Redesigning a minibinder for a Bacillaceae nucleotide pyrophosphohydrolase

The target, a nucleotide pyrophosphohydrolase from Bacillaceae or possibly one domain of it: MNFSEYQEISKRTMPEIKGDLDLKLARFNYALGLNTESGEAGDMIKKHLAHGHDINIGELVKEAGDVLHYLSGICSLYGISFGDVAEANIIKLQNRYPNGFSEDASRNRKEYSDSHD

The starting design, a 75-residue minibinder: SFAGLSKEGRKAERRKILNELMKELGVVLEEWEASDKTEKDKEKALKKGKKIIRERLKDDPKLQKLAIKIFKALL

A model of the two together, with the target as the first chain:
């Protein structure tokens, strides 16, 4: 599954937008939802680090999925391709860390400079 | 707090709270849009919206602060 396919499937759980007020409220709701789910993910890691509890990988995967849903939903509410967001962030990271990404830095650097800067 | 609920139950209850919050704030925003949008109308809408947000999000001060900031920007 790619990011654009995920976005289309994830979008099916979103309420129908019937006008400007519905759009404002959906954006409001998703801003709050992103915040709460990101906080839940952070709390899992904090509990693992601070209390020595084993982290439940299955629950972490579910929580990361909830964050992904709200982030993808925000993209949809603003007419943004989730795939474009991922690509833009990769280009930004490659520019910031041109030698820090992998042992194949010269091969990867050539690909990045040909396609993204 | 959501004492006595599973993690999945706490998440479901939070989603319900957010949906109810959006419904209540929607009513305030409809009243605001139908108003003359005077400073007195804005103050009335802000007071109503803040009260709803504080009640619904009383257990999450960080989320409450964010919600008030966003609601104010819609006026």
């Amino acid at each position: 599954m790619n990011f654009s396919e995920y976005q289309e499937i994830s979008k099916r759980t979103m309420p129908e937008i019937k006008g400007d007020l519905d759009l404002k409220l959906a954006r409001f709701n998703y801003a709050l939802g992103l915040n709460t789910e990101s906080g839940e993910a952070g709390d899992m890691i904090k509990k693992h680090l601070a209390h020595g509890h084993d982290i439940n990988i299955g629950e972490l995967v579910k929580e990361a999925g909830d964050v992904l849903h709200y982030l993808s939903g925000i993209c949809s509410l603003y007419g943004i391709s989730f795939g474009d967001v991922a690509e833009a962030n990769i280009i930004k990271l490659q520019n910031r860390y041109p030698n820090g990404f992998s042992e194949d830095a010269s091969r990867n650097r050539k690909e990045y400079s040909d396609s993204h800067d | 707090s959501f004492a006595g609920l599973s993690k999945e139950g706490r998440k479901a209850e939070r989603r319900k709270i957010l949906n109810e919050l959006m419904k209540e704030l929607g009513v305030v925003l409809e009243e605001w849009e139908a108003s003359d949008k005077t400073e007195k109308d804005k103050e009335k809408a802000l007071k109503k919206g803040k009260k709803i947000i504080r009640e619904r999000l009383k257990d999450d001060p960080k989320l409450q602060k964010l919600a008030i900031k966003i609601f104010k920007a819609l006026l």

The site is mostly helical. On the target, a hydrophobic stretch formed by Leu21, Leu25, Phe28 and Leu32 leads past Asn29, Asn35 and Thr36 to an acidic patch of Glu37, Glu40, Glu59, Glu63 and Asp66. The binder meets it with helices 1 and 3. Each step mutates the baseline, meaning the best design so far, and is compared with it. All structures and binding changes here are computed, and none has been checked by experiment.

Q: Are K7M and L66A predicted to help or hurt?

A: They hurt. In helix 1, the binder's Lys7 forms a salt bridge with target Glu40, whereas methionine rests against target Met44 and Glu63 with no charge to offer. In helix 3, shrinking Leu66 to alanine gives up target Leu32 and leaves only a graze of Asn35. Either loss could be responsible, and the starting design remains the baseline.

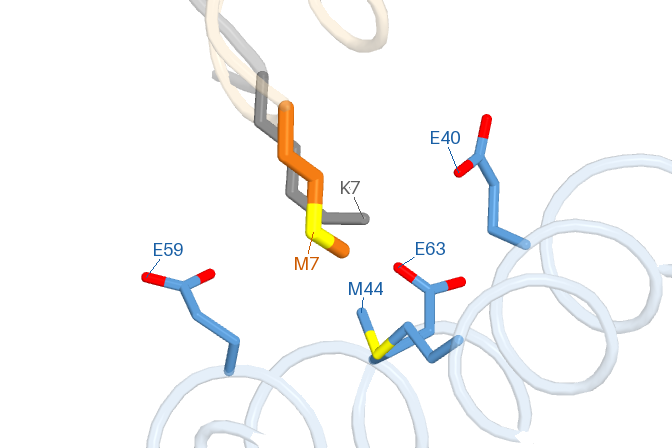
K7M near target Glu40, Met44, Glu59 and Glu63, with the old side chain in gray, the new one in orange and target residues in blue. Here and below, any dashes link polar atoms that lie close in one sampled model; the text counts only contacts that most of the models share.

Q: Is the target expected to be bound less tightly after N19D and G26R?

A: No, more tightly. The binder's Gly26 hardly reaches target Leu21 and Leu25, but arginine lies along both and forms a salt bridge with target Asp22. Its hydrocarbon stem and charged tip suit this mixed surface. Binder Asp19 loses the hydrogen bond that asparagine made to target Asn29, so the arginine is the likelier source of the gain. Both mutations enter the baseline.

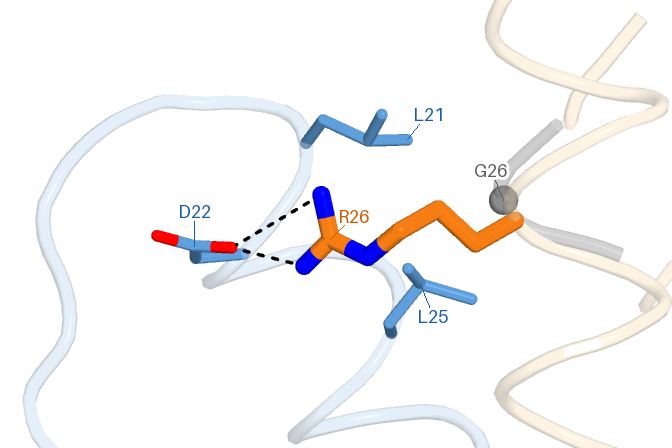
G26R with target Leu21, Asp22 and Leu25.

Q: After A67L and F71M, how well does the model expect this binder to bind?

A: Probably far less well than before. Both positions in helix 3 keep their partners on the target, Phe28 and Leu32 for position 67 and Phe28 for position 71, so those contacts do not explain the drop. Leucine may crowd a space that fits alanine, or flexible methionine may be a poor substitute for an aromatic ring. Neither is kept.

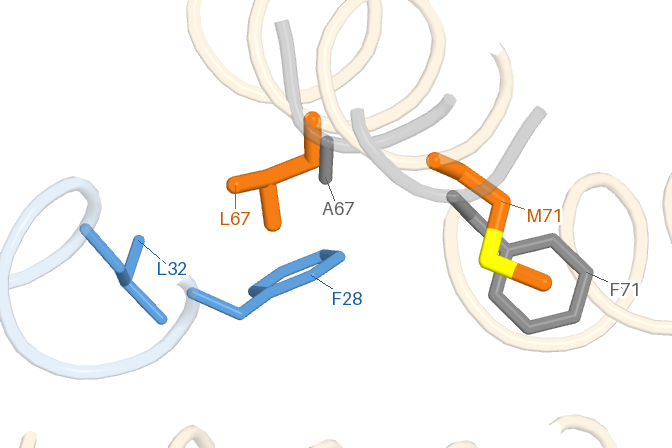
A67L and F71M with target Phe28 and Leu32.

Q: Up, down, or flat: predicted binding after L66K and F71V?

A: Down. The binder's Lys66 gains a hydrogen bond to target Asn35 but lets go of target Leu32. Binder Val71 still touches target Phe28, though with a smaller side chain. A new polar contact may not repay the hydrophobic surface given up, and the baseline stands.

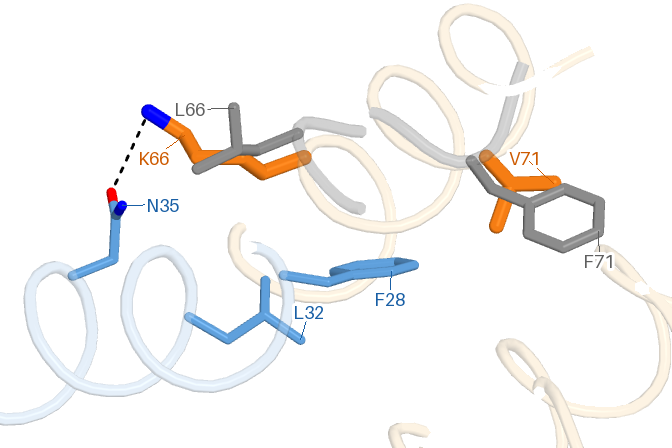
L66K and F71V with target Phe28, Leu32 and Asn35.

Q: Will R10L and A67M let the binder engage the target more strongly in the model?

A: No, much less strongly. Replacing the binder's Arg10 removes a positive charge near target Lys47, which ought to be harmless, and leucine finds no lasting partner. Binder Met67 touches target Phe28 and Leu32, as alanine did. A second large drop with a bigger residue at 67 suggests limited room there, though neither was tested alone. The pair is dropped.

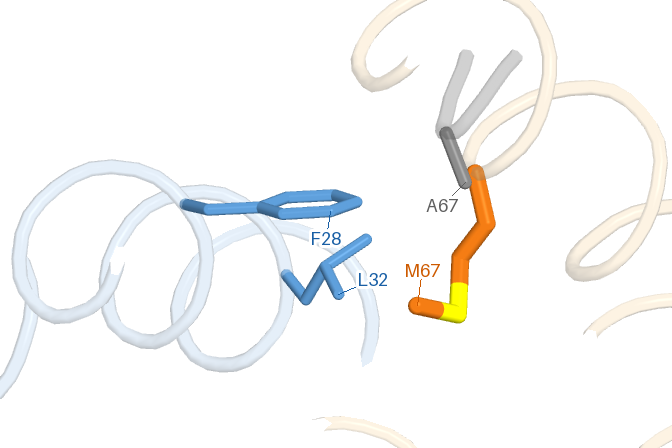
A67M with target Phe28 and Leu32.

Q: Do R15L and L66A help or hurt predicted binding?

A: They hurt. Binder position 15 only brushes target Tyr70, whether it is arginine or leucine. Alanine at 66 again weakens the contact with target Leu32 and Asn35, and the binder's Leu63 and Leu74 lose target Thr36 and Lys24, respectively. A looser helix 3 is a plausible cause. The baseline is unchanged.

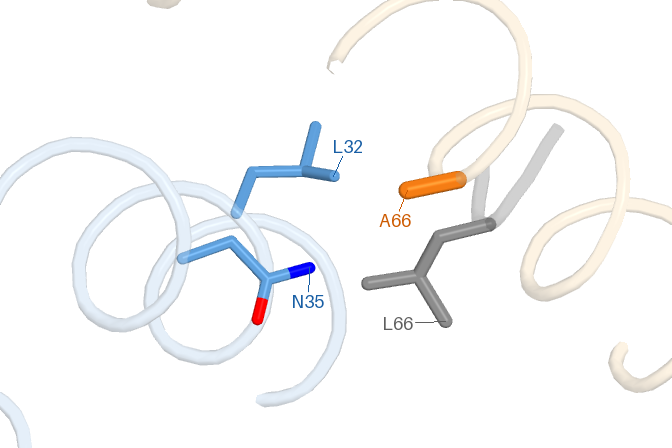
L66A with target Leu32 and Asn35.

Q: Will the modelled hold on the target be less tight after L25Y and L74I?

A: Yes, much less tight. The binder's Tyr25 keeps target Phe28 and adds target Leu25. However, binder Ile74 loses Phe28 and only skims target Lys24, and binder Phe71 also comes away from Phe28. Either a bulky tyrosine or a branched isoleucine could upset the fit around that ring. Both are discarded.

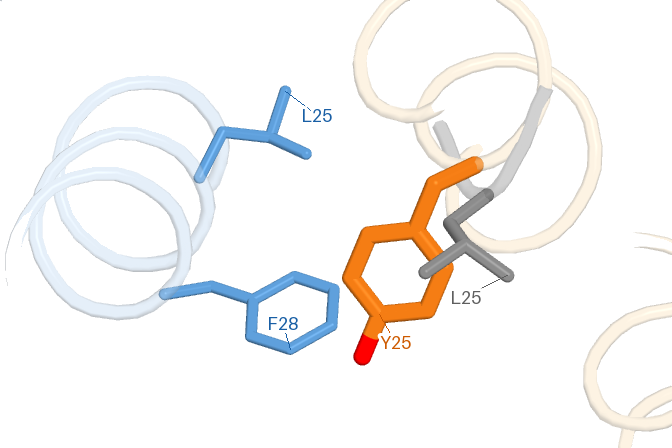
L25Y with target Leu25 and Phe28.

Q: After K7Q and L66A, what is the binding forecast?

A: Probably weaker than before. Glutamine at binder position 7 stays against target Met44 but gives up lysine's salt bridges to target Glu40 and Glu63, while binder Ala66 has no stable contact. A new salt bridge from binder Glu8 to target Lys62 evidently does not compensate. Every pair containing L66A has lost ground, and this one is set aside too.

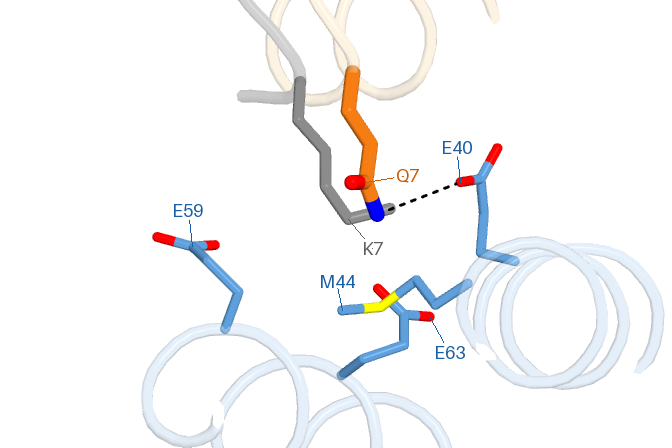
K7Q with target Glu40, Met44, Glu59 and Glu63.

Q: Up, down, or flat: computed binding after K11S and E33M?

A: Up. The binder's Lys11 trades salt bridges with target Glu37, Glu63 and Asp66 for a serine hydrogen bond to Asp66. That looks costly, but binder Arg14 now pairs with Glu37 and Glu63, perhaps because serine leaves it room. Further along helix 1, Glu33 gives up a salt bridge to target Lys24, and methionine settles against target Leu21. Binder Asp19 also gains a hydrogen bond to target Asn29. The credit cannot be divided, and both mutations join the baseline.

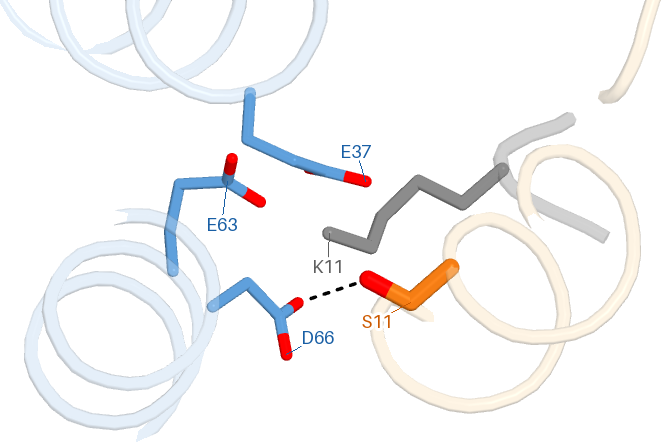
K11S with target Glu37, Glu63 and Asp66.

Q: Are F2E and E43K predicted to let the binder engage the target more strongly?

A: No, about as strongly. Binder position 2 is in a loop and position 43 is in helix 2. Neither holds a contact with the target before or after, which fits the lack of change. The baseline stays as it is.

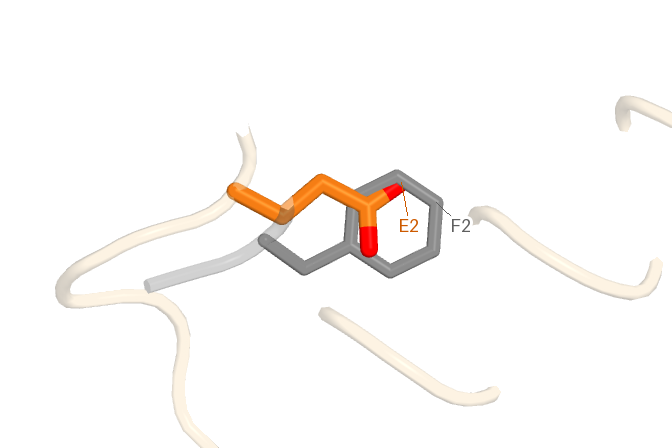
F2E, with no target residue near enough to be drawn.

Q: In the prediction, do R10L and R26D help or hurt?

A: They hurt badly. The binder's Arg10, by now paired with target Glu59, becomes a leucine without a partner. Binder Asp26 keeps target Leu25 but loses Leu21 and the salt bridge to Asp22, and binder Glu30 also slips off target Leu21. A short acid seems a poor match where a long base served well, though R10L may contribute. Neither is carried forward.

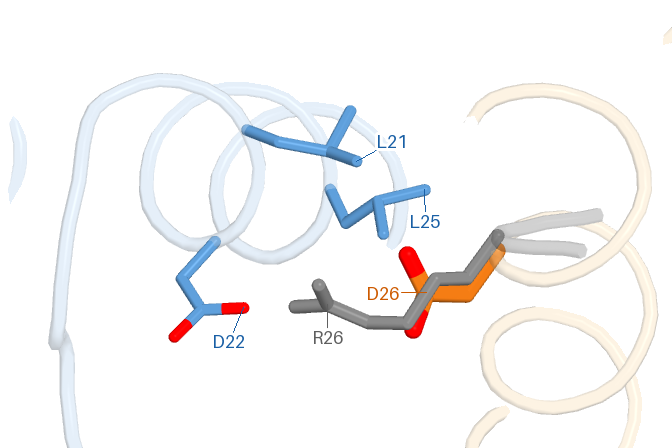
R26D with target Leu21, Asp22 and Leu25.

Q: Should we expect the target to be bound less tightly after S11E and L21V?

A: Yes, less tightly. Glutamate at binder position 11 replaces a hydrogen bond to target Asp66 with a negative charge beside target Glu63 and Asp66, so repulsion is a likely cause. Shortening the binder's own Leu21 removes only a faint touch of target Leu32. The baseline holds.

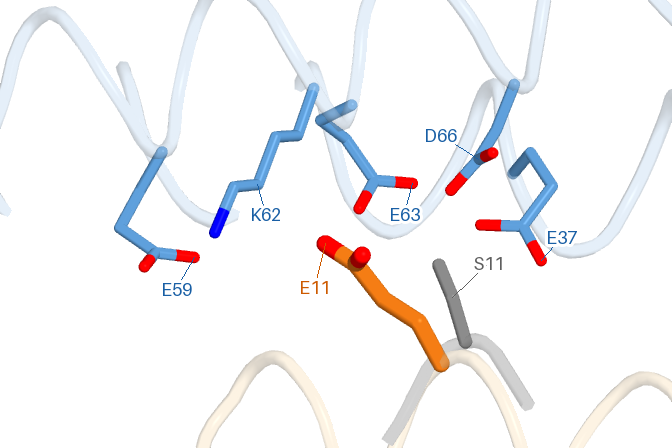
S11E with target Glu37, Glu59, Lys62, Glu63 and Asp66.

Q: After S11N and L21I, how well is this binder predicted to bind?

A: Probably far less well than before. The binder's Ile21 reaches target Phe28, but its Asn11 only grazes target Glu37 and Asp66. Binder Arg14 loses target Glu37 and Glu63, and binder Asp19 loses target Asn29. Even a neutral residue larger than serine may disturb this polar network, although isoleucine could also shift the helix. Both are dropped.

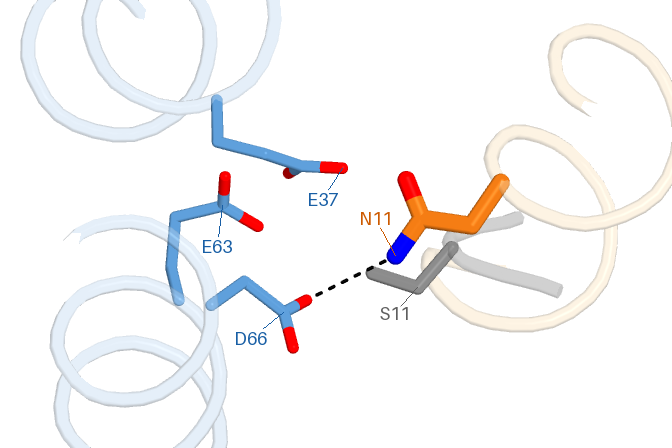
S11N with target Glu37, Glu63 and Asp66.

Q: Up, down, or flat: modelled binding after L21I and L63S?

A: Down. Binder Ile21 again meets target Phe28, while binder Phe71 loses it. In helix 3, Ser63 exchanges leucine's hydrophobic contact with target Leu32 for a hydrogen bond to target Thr36. As with L66K, a polar gain at the expense of Leu32 accompanies a decline, though the partner mutation clouds the cause. The baseline is retained.

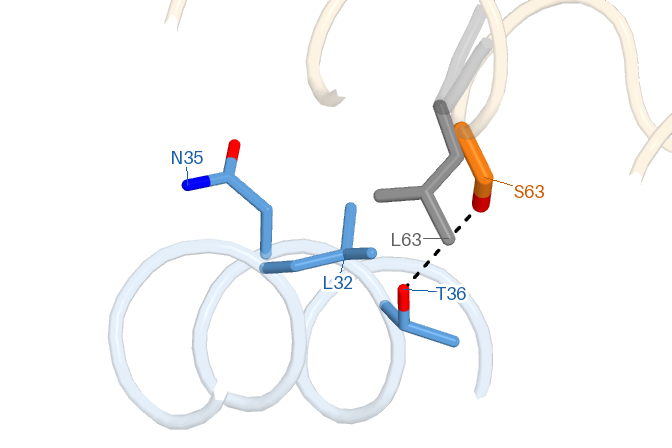
L63S with target Leu32, Asn35 and Thr36.

Q: Will D19Q and R26W give stronger predicted engagement of the target?

A: No, weaker. The binder's Trp26 covers target Leu21 and Leu25 as arginine did, but cannot form a salt bridge with Asp22. Binder Gln19 loses the hydrogen bond to target Asn29, and binder Arg14 parts from target Glu37 and Glu63. The result suggests that position 26 benefits from charge as well as bulk. Neither mutation is kept.

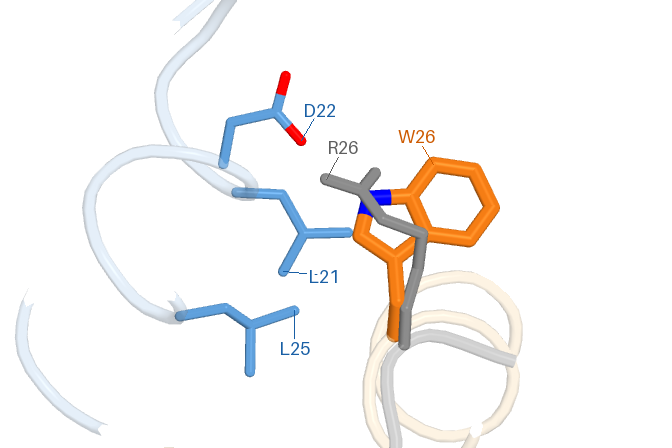
R26W with target Leu21, Asp22 and Leu25.

Q: Are R14Q and M22I expected to help or hurt?

A: They hurt. The binder's Gln14 touches target Thr36 and hydrogen-bonds to Glu40, but arginine's salt bridges with Glu37, Glu40 and Glu63 are gone. Binder Ile22 keeps methionine's partners, target Leu25, Phe28 and Asn29. Lost charge is the more obvious explanation, though binder Ser11 and Asp19 also lose their hydrogen bonds. The baseline stands.

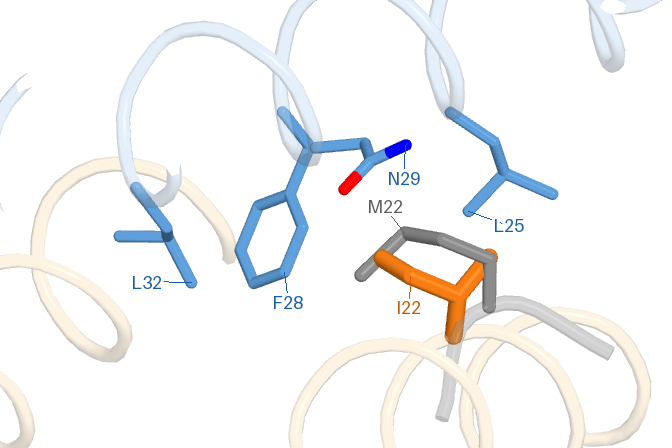
M22I with target Leu25, Phe28, Asn29 and Leu32.

Q: Does the model have the target bound less tightly after M22F and L25V?

A: Yes, less tightly. The binder's Phe22 adds target Leu32 to the contacts methionine had, but its Val25 scarcely reaches target Phe28. Binder Ser11 and Asp19 again lose their hydrogen bonds. The rigid ring may displace helix 1, or valine may simply be too short. Both are discarded.

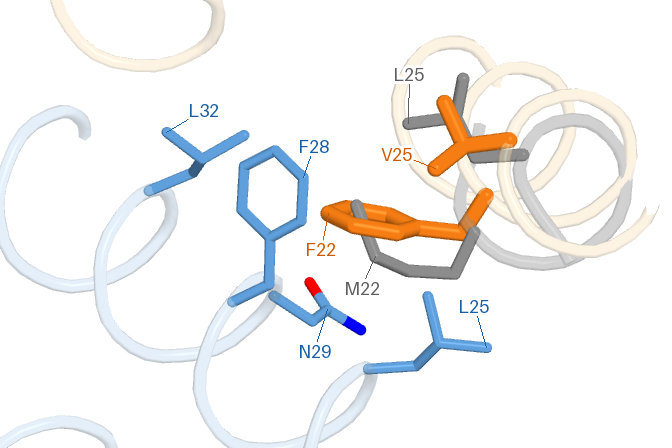
M22F and L25V with target Leu25, Phe28, Asn29 and Leu32.

Q: After K7R and L66I, how well should this binder bind, by prediction?

A: Probably about as well as before. The binder's Arg7 keeps the salt bridges lysine now makes with target Glu63 and Asp66 and adds one to Glu59. Binder Ile66 holds target Asn35 but loses Leu32. Both swaps preserve the chemistry and may be tolerated, or a gain may cancel a loss. The baseline does not change.

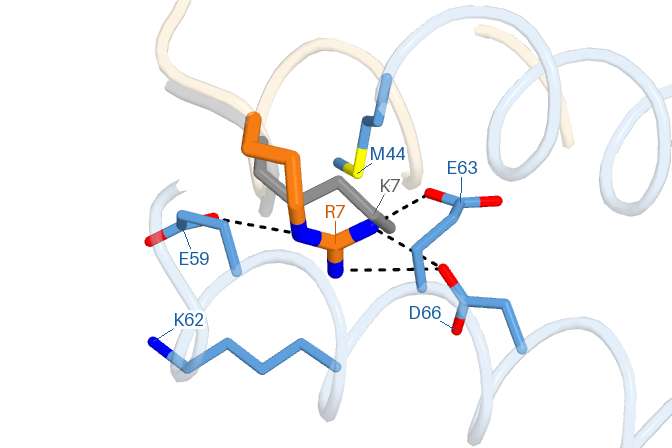
K7R with target Met44, Glu59, Lys62, Glu63 and Asp66.

Q: Up, down, or flat: expected binding after R10A and M33Q?

A: Flat. Binder Ala10 gives up the salt bridge to target Glu59, and binder Gln33 gives up target Leu21, so neither contact appears essential. That points toward K11S as the source of the earlier gain, without proving it. It also suggests that the large drops with R10L come from its partner mutations or from leucine itself, rather than from losing arginine. The pair is not adopted.

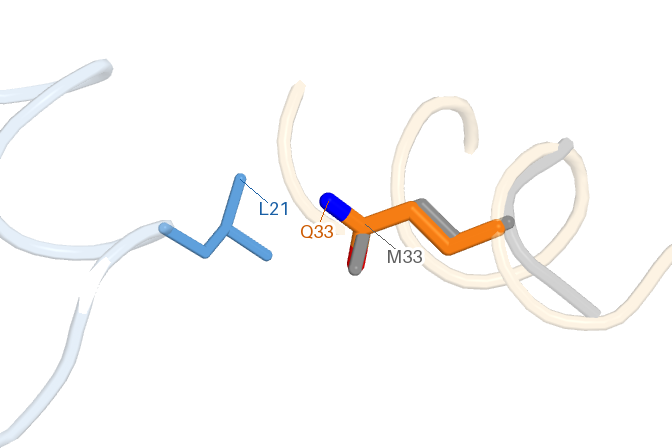
M33Q with target Leu21.

The best design carries K11S, N19D, G26R and E33M. It is predicted to bind better than the starting design, with a confidently modelled interface.

Its sequence: SFAGLSKEGRSAERRKILDELMKELRVVLEEWMASDKTEKDKEKALKKGKKIIRERLKDDPKLQKLAIKIFKALL

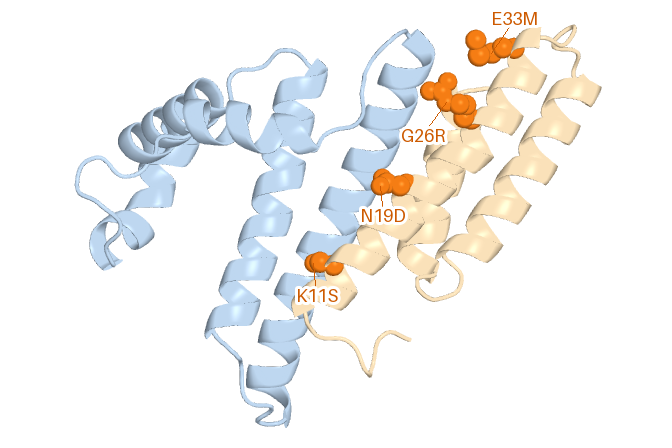
The final complex, with the target in pale blue, the binder in pale orange and side chains that differ from the start as orange spheres.

What does this target want from a binder? Since mutations came in pairs, each preference is an inference. The predictions favor a close hydrophobic fit around target Phe28 and Leu32, supplied by the binder's Leu18, Met22 and Leu25 in helix 1 and Leu63, Leu66, Ala67, Ile70, Phe71 and Leu74 in helix 3. They favor keeping position 67 small and position 66 a sizeable hydrophobe. Designs with bulk added at 22, 25 or 67, a branched valine or isoleucine at 21, or a polar residue at 63 or 66 all fare worse, even when they gain contacts.

At the acidic patch, the predictions favor lysine or arginine at binder position 7, arginine at 14 and a small serine at 11, where glutamate and asparagine are best avoided. At the other end, they favor arginine at binder position 26, long enough to cover target Leu21 and Leu25 and charged to pair with Asp22, over either aspartate or tryptophan. Binder Asp19 offers a hydrogen bond to target Asn29 in between, while the contacts made by binder positions 10 and 33 look optional.